The starting design is a 124-residue nanobody modelled against D-glycero-beta-D-manno-heptose 1,7-bisphosphate 7-phosphatase from Shewanella xiamenensis. All structures and outcomes here are predictions, and experiments might tell a different story.

Target sequence: MKVVFLDRDGVINVEKNYLYKIEDFEFVDGVIPALKSLKSEGFSFVVITNQAGIGRGYYTEEQYHTLTRYYLDILQREGIEVLKVYFCPHHPLKGVGKYLMDCSCRKPNPGMLLEAQVAFNINMSESIMFGDKISDILAAKAANVGRSILLRSGHPLCEDDLVVADAVYDSLIDYTTKHGY

Starting nanobody: QVKLEESGGGSVQTGGSLRLTCAASGRTSRVETYGWFRQAPGKEREFVSGIILVVGLTGYADSVKGRFTISRDNAKNTVDLQMNSLKPEDTAIYYCAASYDVDFSSNPDEWDYWGQGTQVTVSS

Folding the sequences together gives this model.
């Protein structure tokens, strides 16, 4: 099984800094047709997201799961099935209570990717990671994901980002358009 | 706990240069990223430059690219910002920031530690 690993914020949805409300959720332009194109190439989908807003007390796990069901239902109606969403609610400094933790799941640590690999028997060398942050790329490399790609759709990239990532594109739809398979 | 102390601010004429230094002390072994922000009167605090230690990457806001250079001295535990070809619009309080994250962020809430700031004034 080959997988596209997706960050959520800045890749699937427009970055809103600690997004948790359905009314604030907005898909990145072209993400749905891009996911359809990747599905037609034989990829399955897994979401890998840091959600330190939970650990910092900005929103609850229940609010996070409510938003997650919301956009997954939309994707499913478009014919896009996400195998699983992995999230890390921890922060090593700003976490509250049980969330104050230096964990193995918070990107750039590969823990969520490695858990997905075991759960779905994923062929990592044939898989791709898309993220909008250096931490996404480092997590993918630490998990031996075959390609790691930075997207400009989440936050500004510095010109040195290419040193770390295999490629850089403006957005997921930019990638699938230029790959024109 | 990490302590950050900026120095090197001051007044210069347009086209001049200044070098800011951020001295970091305390439990700095967990710091992954250092950055410089600035805040002009009546404006929001904005990202200027950053350095990600583990990969050695530097980044710059478009408004300062080619004029400013960030650098790290591991032995002194300092991060410097060399500011050349200064313009009146560079007038601001400059803040050093540190983060445990391996990323640049324009959102100040993503930065874990801050200095008290140093004034830079560029006159015409």

Residues are numbered sequentially along each chain, without an antibody numbering scheme. CDR3 makes most of the contacts. Its D101 and D112 form salt bridges with the target's R106 and K94, its D103 hydrogen-bonds to the target's I134 and S135, and its Y100 and Y113 rest against the target's L93. CDR2 lays nonpolar side chains on the target's helical I134, V163 and V164, while R30 in CDR1 pairs with the target's D102. Each round mutates the working design, the best nanobody so far.

Round 1 tries R30K + D103H + S105W, which scores far below the starting design. The model cannot place this nanobody with confidence, so its new contacts are unknown. Histidine replaces an aspartate that hydrogen-bonded to the target, lysine shortens the partner of the target's D102, and tryptophan adds bulk where serine had no stable contact. Any of these could be responsible, and all are dropped.

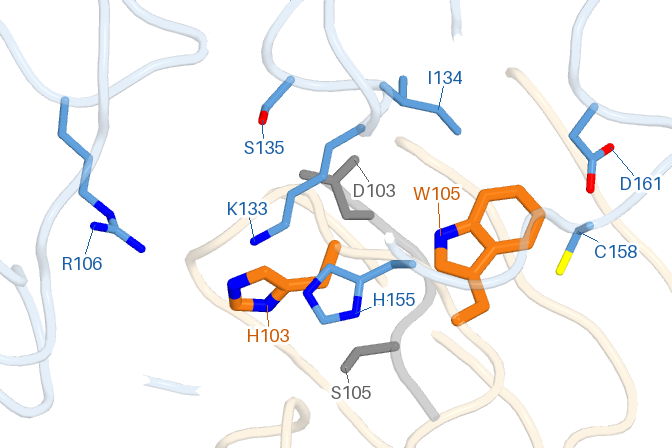
D103H and S105W near the target's K133, I134, S135 and C158, with old side chains in gray, new ones in orange and target residues in blue. Only one of the repeated predictions is pictured each time, with dashes for its possible hydrogen bonds; the discussion ignores those that don't recur across predictions.

In round 2, D109E is predicted to be tolerated, with no real gain. The CDR3 backbone here still hydrogen-bonds to the target's R56 and K94, and the longer acid reaches the target's Y58. The binder's E110 gains a salt bridge with R56, but its F104 loses touch with the target's C158. These changes may offset each other, and aspartate stays.

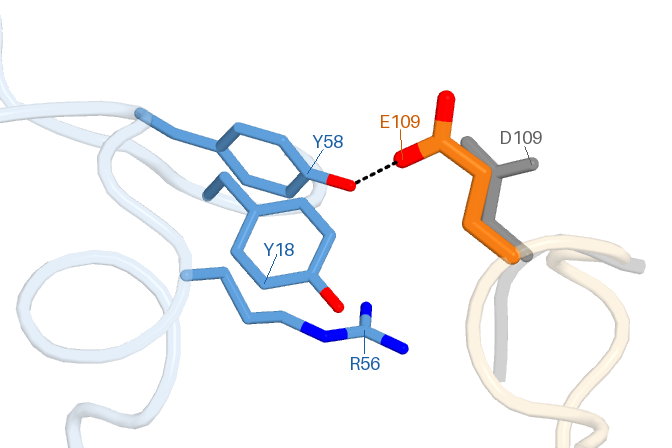
D109E with the target's Y18, R56 and Y58.

Y100F, in round 3, ranks about level with the working design. Phenylalanine lies against the target's L93 just as tyrosine did, suggesting that the hydroxyl adds little to this nonpolar contact. The mutation is not kept.

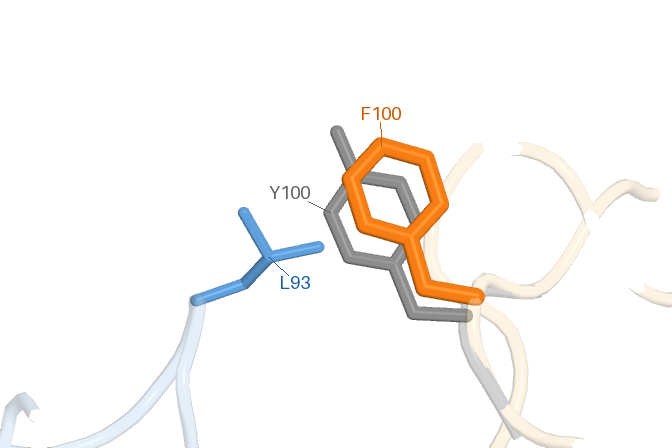
Y100F beside the target's L93.

Round 4 combines L57H + Y100P + D112N, and the modelled interface deteriorates. In CDR2, leucine covered the target's D160, V163 and V164, whereas the more polar histidine meets I134 instead. Proline and asparagine both still touch the target's L93, but neutral asparagine gives up the salt bridge with K94. New polar contacts to the target's H91 and R56 apparently do not compensate. No single mutation can be blamed, and the set is discarded.

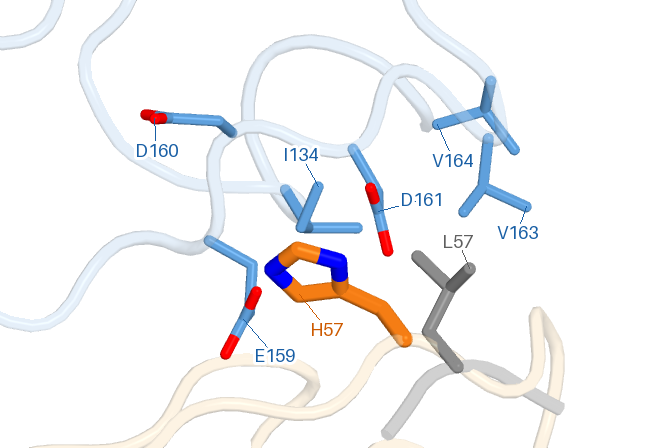
L57H among the target's I134, D160, V163 and V164.

With Y100I in round 5, the nanobody is predicted to bind better. Isoleucine keeps the contact with the target's L93 and extends it to P92. Since phenylalanine made no difference, the benefit probably comes from how a branched aliphatic side chain fits this nonpolar stretch of loop, rather than from losing the hydroxyl. Y100I enters the working design.

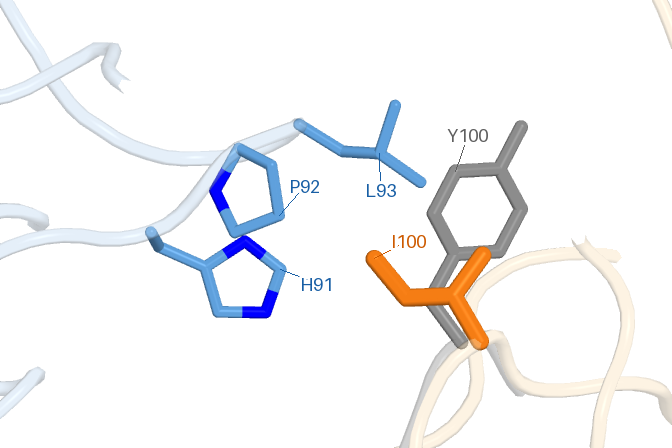
Y100I next to the target's H91, P92 and L93.

Round 6 makes the same substitution at the end of CDR3, Y113I, and it ranks worse. Tyrosine leaned on the target's L93, while isoleucine finds no lasting contact. This position seems to need the reach of a larger side chain, so tyrosine remains.

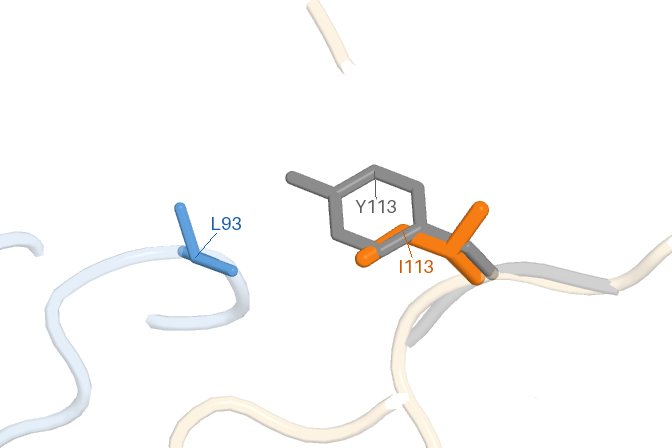
Y113I and the target's L93.

W111D, in round 7, is predicted to be severely damaging. Tryptophan's backbone hydrogen-bonded to the target's K94. Aspartate only grazes that lysine despite its complementary charge, and the binder's neighbouring D112 loses its own salt bridge to it. The aromatic ring may hold this part of CDR3 in shape, which a small acid among other acids might fail to do. The mutation is rejected.

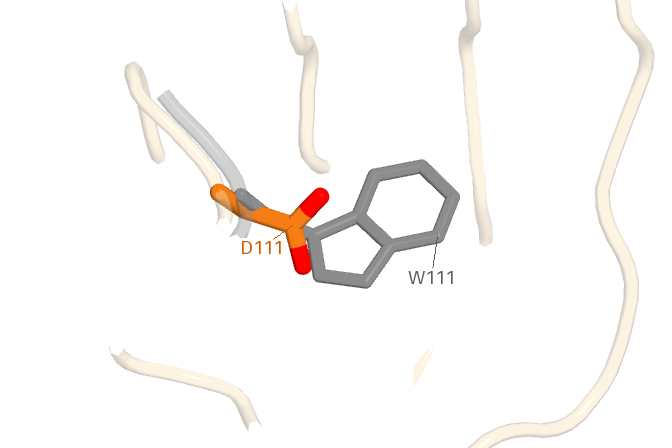
W111D, with no target residue near enough to be drawn.

In round 8, F104M scores above the working design. The CDR3 phenylalanine touched the target's C158, and methionine covers both C158 and L157. The binder's framework residue F47 now meets L157 too. A flexible nonpolar chain plausibly settles against this target loop more easily than a rigid ring. F104M is carried forward.

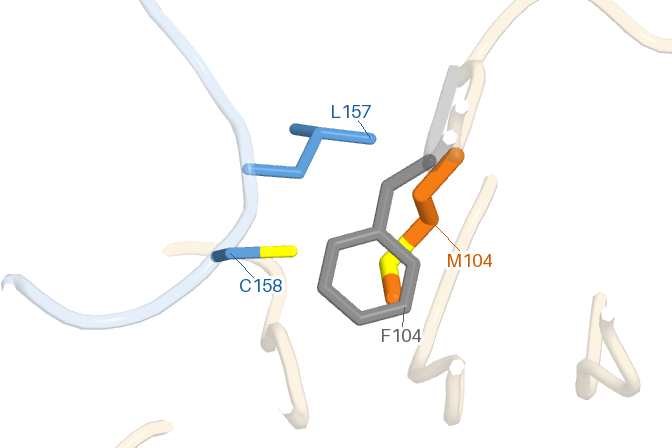
F104M alongside the target's L157 and C158.

Round 9 brings V54I + W111Y + Y113W, and the modelled interface improves. Position 54 in CDR2 has no stable target contact before or after. Tyrosine at 111 preserves the backbone hydrogen bond to the target's K94, consistent with a need for a ring there. At 113, where tyrosine had come to only brush the target's L93, the larger tryptophan sits against it. The binder's D109 also gains a salt bridge with the target's R56 and a hydrogen bond to Y58. Credit cannot be divided among the mutations, and all three are kept.

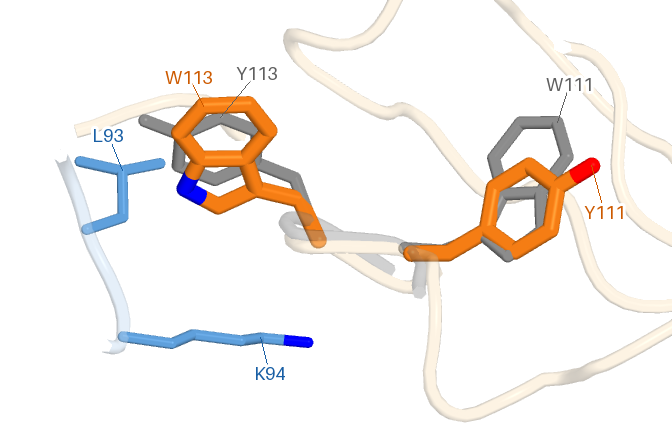
W111Y and Y113W with the target's L93 and K94.

I52F, in round 10, is predicted to bind worse. This CDR2 isoleucine now rests on the target's C158, but phenylalanine contacts I134 instead, and the binder's D109 loses its side-chain links to the target's R56 and Y58. The bulkier ring may nudge the nanobody out of position. Isoleucine is retained.

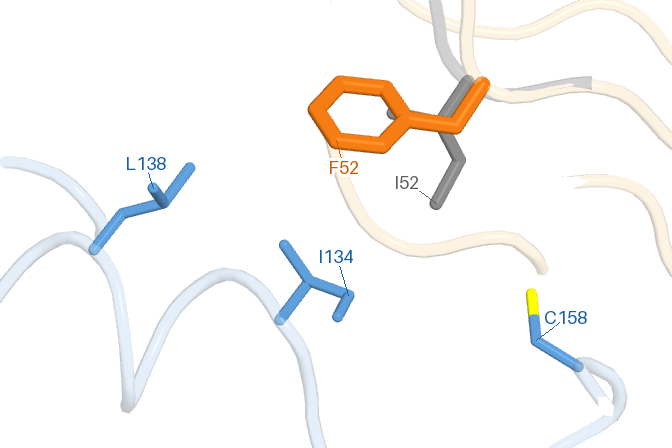
I52F near the target's I134, L138 and C158.

Round 11 tests S106D, which scores about the same as the working design. The CDR3 serine skimmed the target's L157, and aspartate lies more fully against it, while the binder's I52 leaves the target's C158. A charged group probably has little to gain from a leucine, and the mutation is set aside.

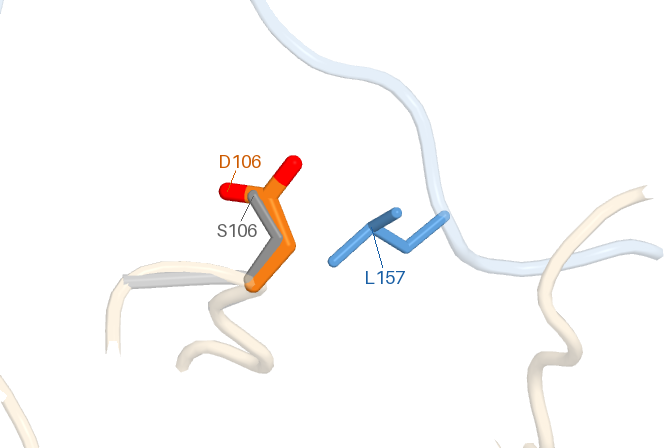
S106D beside the target's L157.

In round 12, S99T + S105N + S106D is predicted to be tolerated but no better. Position 99 still has no stable target contact. Like the serines they replace, the new residues at 105 and 106 only skim the target's L157, now also brushing K133 and H155 respectively. The binder's Y60 gains contact with the target's E159, while its I52 loses C158 and its D109 loses the salt bridge with R56. These CDR3 positions appear peripheral, and the working design is unchanged.

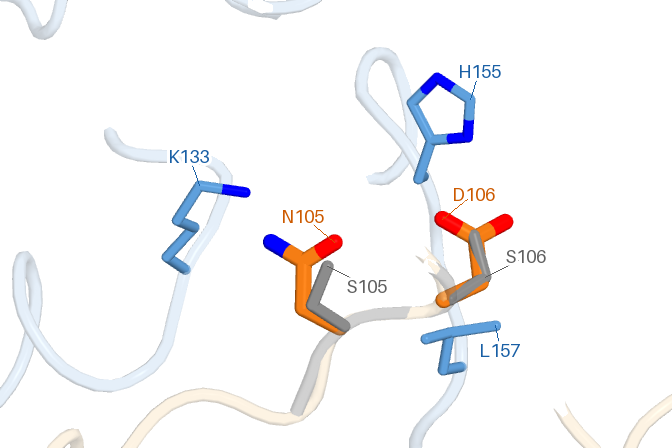
S105N and S106D near the target's K133, H155 and L157.

S105V + E110V + D112I, in round 13, ranks far worse. No reliable placement emerges, so only the old contacts can be read. The binder's E110 hydrogen-bonded to the target's Y18 and paired with R56, and its D112 paired with K94. Nonpolar side chains can do neither job, which is a likely cause, although valine at the lightly engaged position 105 may contribute. None is kept.

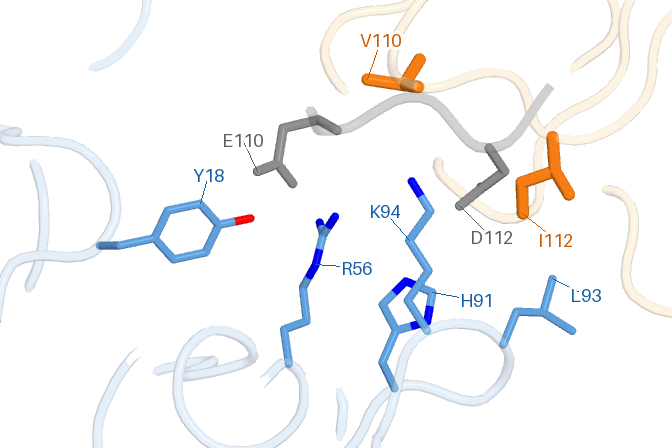
E110V and D112I with the target's Y18, R56, L93 and K94.

Round 14 tries D103G, and the modelled interface deteriorates sharply. Aspartate lay against the target's K133 and hydrogen-bonded to the backbone of I134 and S135 and to the S135 side chain. Glycine holds no stable contact. The binder's V102 picks up a backbone hydrogen bond to S135, but its I52, L57 and M104 all lose contacts on the target's L157–C158 loop. A carboxylate suits the exposed backbone NH groups at the start of a helix, and this one seems to anchor its surroundings, which would also fit round 1. Aspartate stays.

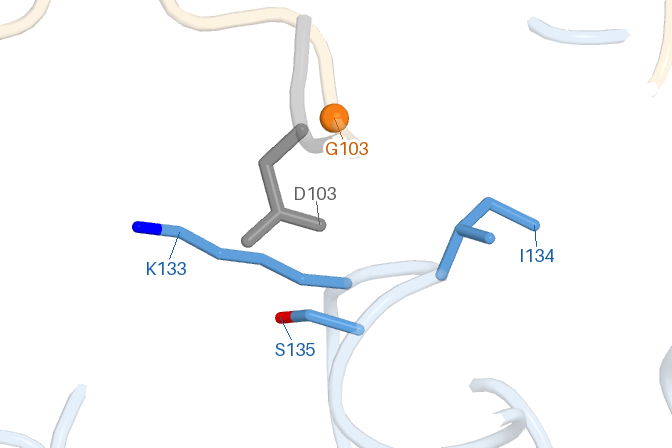
D103G at the target's K133, I134 and S135.

In round 15, L57Y + D109W + D112N is predicted to bind much worse. Tyrosine hydrogen-bonds to the target's backbone from L157 to E159 but abandons leucine's nonpolar partners I134, V163 and V164. Tryptophan lies on the target's Y18, giving up aspartate's salt bridge with R56 and hydrogen bonds to Y58 and K94. Asparagine again forfeits the K94 salt bridge. The new contacts seem a poor trade, though the individual costs are unknown, and the set is dropped.

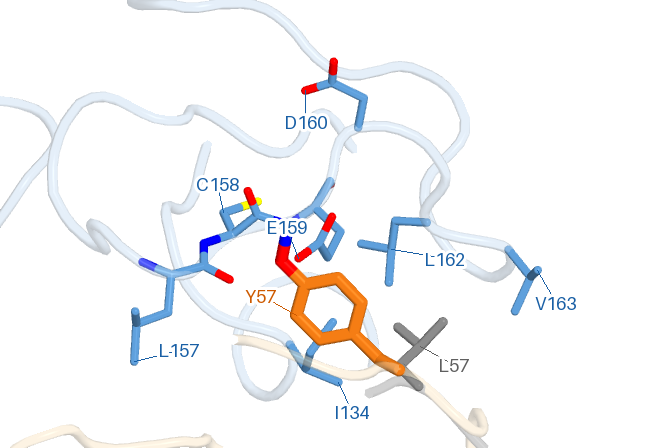
L57Y with the target's I134, L157, C158, E159 and V163.

E32Q, in round 16, leaves the ranking essentially unchanged. Neither glutamate nor glutamine at this CDR1 position makes a stable contact with the target, so its charge appears to matter little. The mutation is not adopted.

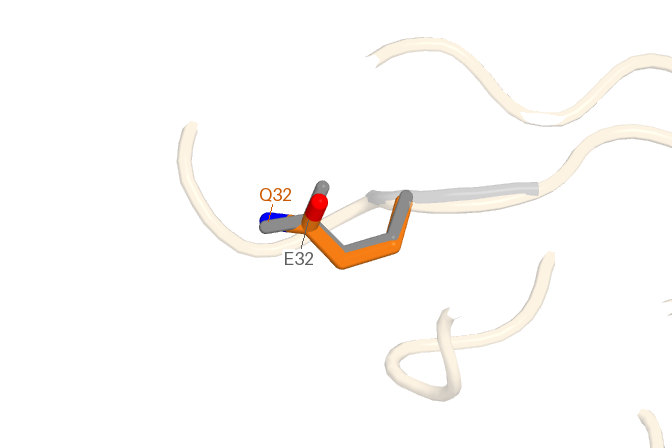
E32Q, with no target residue within drawing range.

The best design overall is the one from round 9, carrying V54I + Y100I + F104M + W111Y + Y113W. It scores far above the starting nanobody, and its interface is predicted with confidence.

Final nanobody: QVKLEESGGGSVQTGGSLRLTCAASGRTSRVETYGWFRQAPGKEREFVSGIILIVGLTGYADSVKGRFTISRDNAKNTVDLQMNSLKPEDTAIYYCAASIDVDMSSNPDEYDWWGQGTQVTVSS

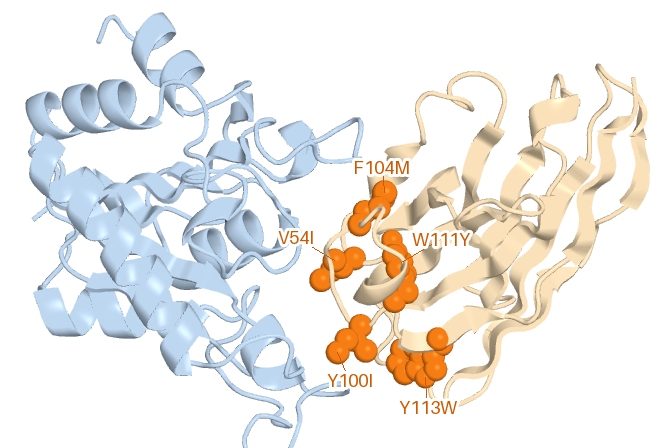
The whole final complex, with the target in pale blue, the nanobody in pale orange and side chains that differ from the start as orange spheres.

Against this target, the predictions favor an acidic CDR3 with well-fitted nonpolar contacts around it. The clearest requirement is the binder's D103, facing the target's I134 and S135. Acids at binder positions 109, 110 and 112 complement the target's R56 and K94, with either aspartate or glutamate serving at 109. Designs that remove them all fare worse, though always with other mutations present. The binder's R30 and D101 supply further salt bridges, but neither is tested alone.

For the nonpolar contacts, the models prefer isoleucine at binder position 100 against the target's P92 and L93, methionine at 104 against L157 and C158, and a large aromatic at 113 to reach L93. They also favor an aromatic at 111 and aliphatic residues at 52 and, less certainly, 57. The changes to avoid are removing the side chain at 103, placing an acid at 111, shrinking 113, putting a ring at 52 and stripping the acids that face the target's R56 and K94.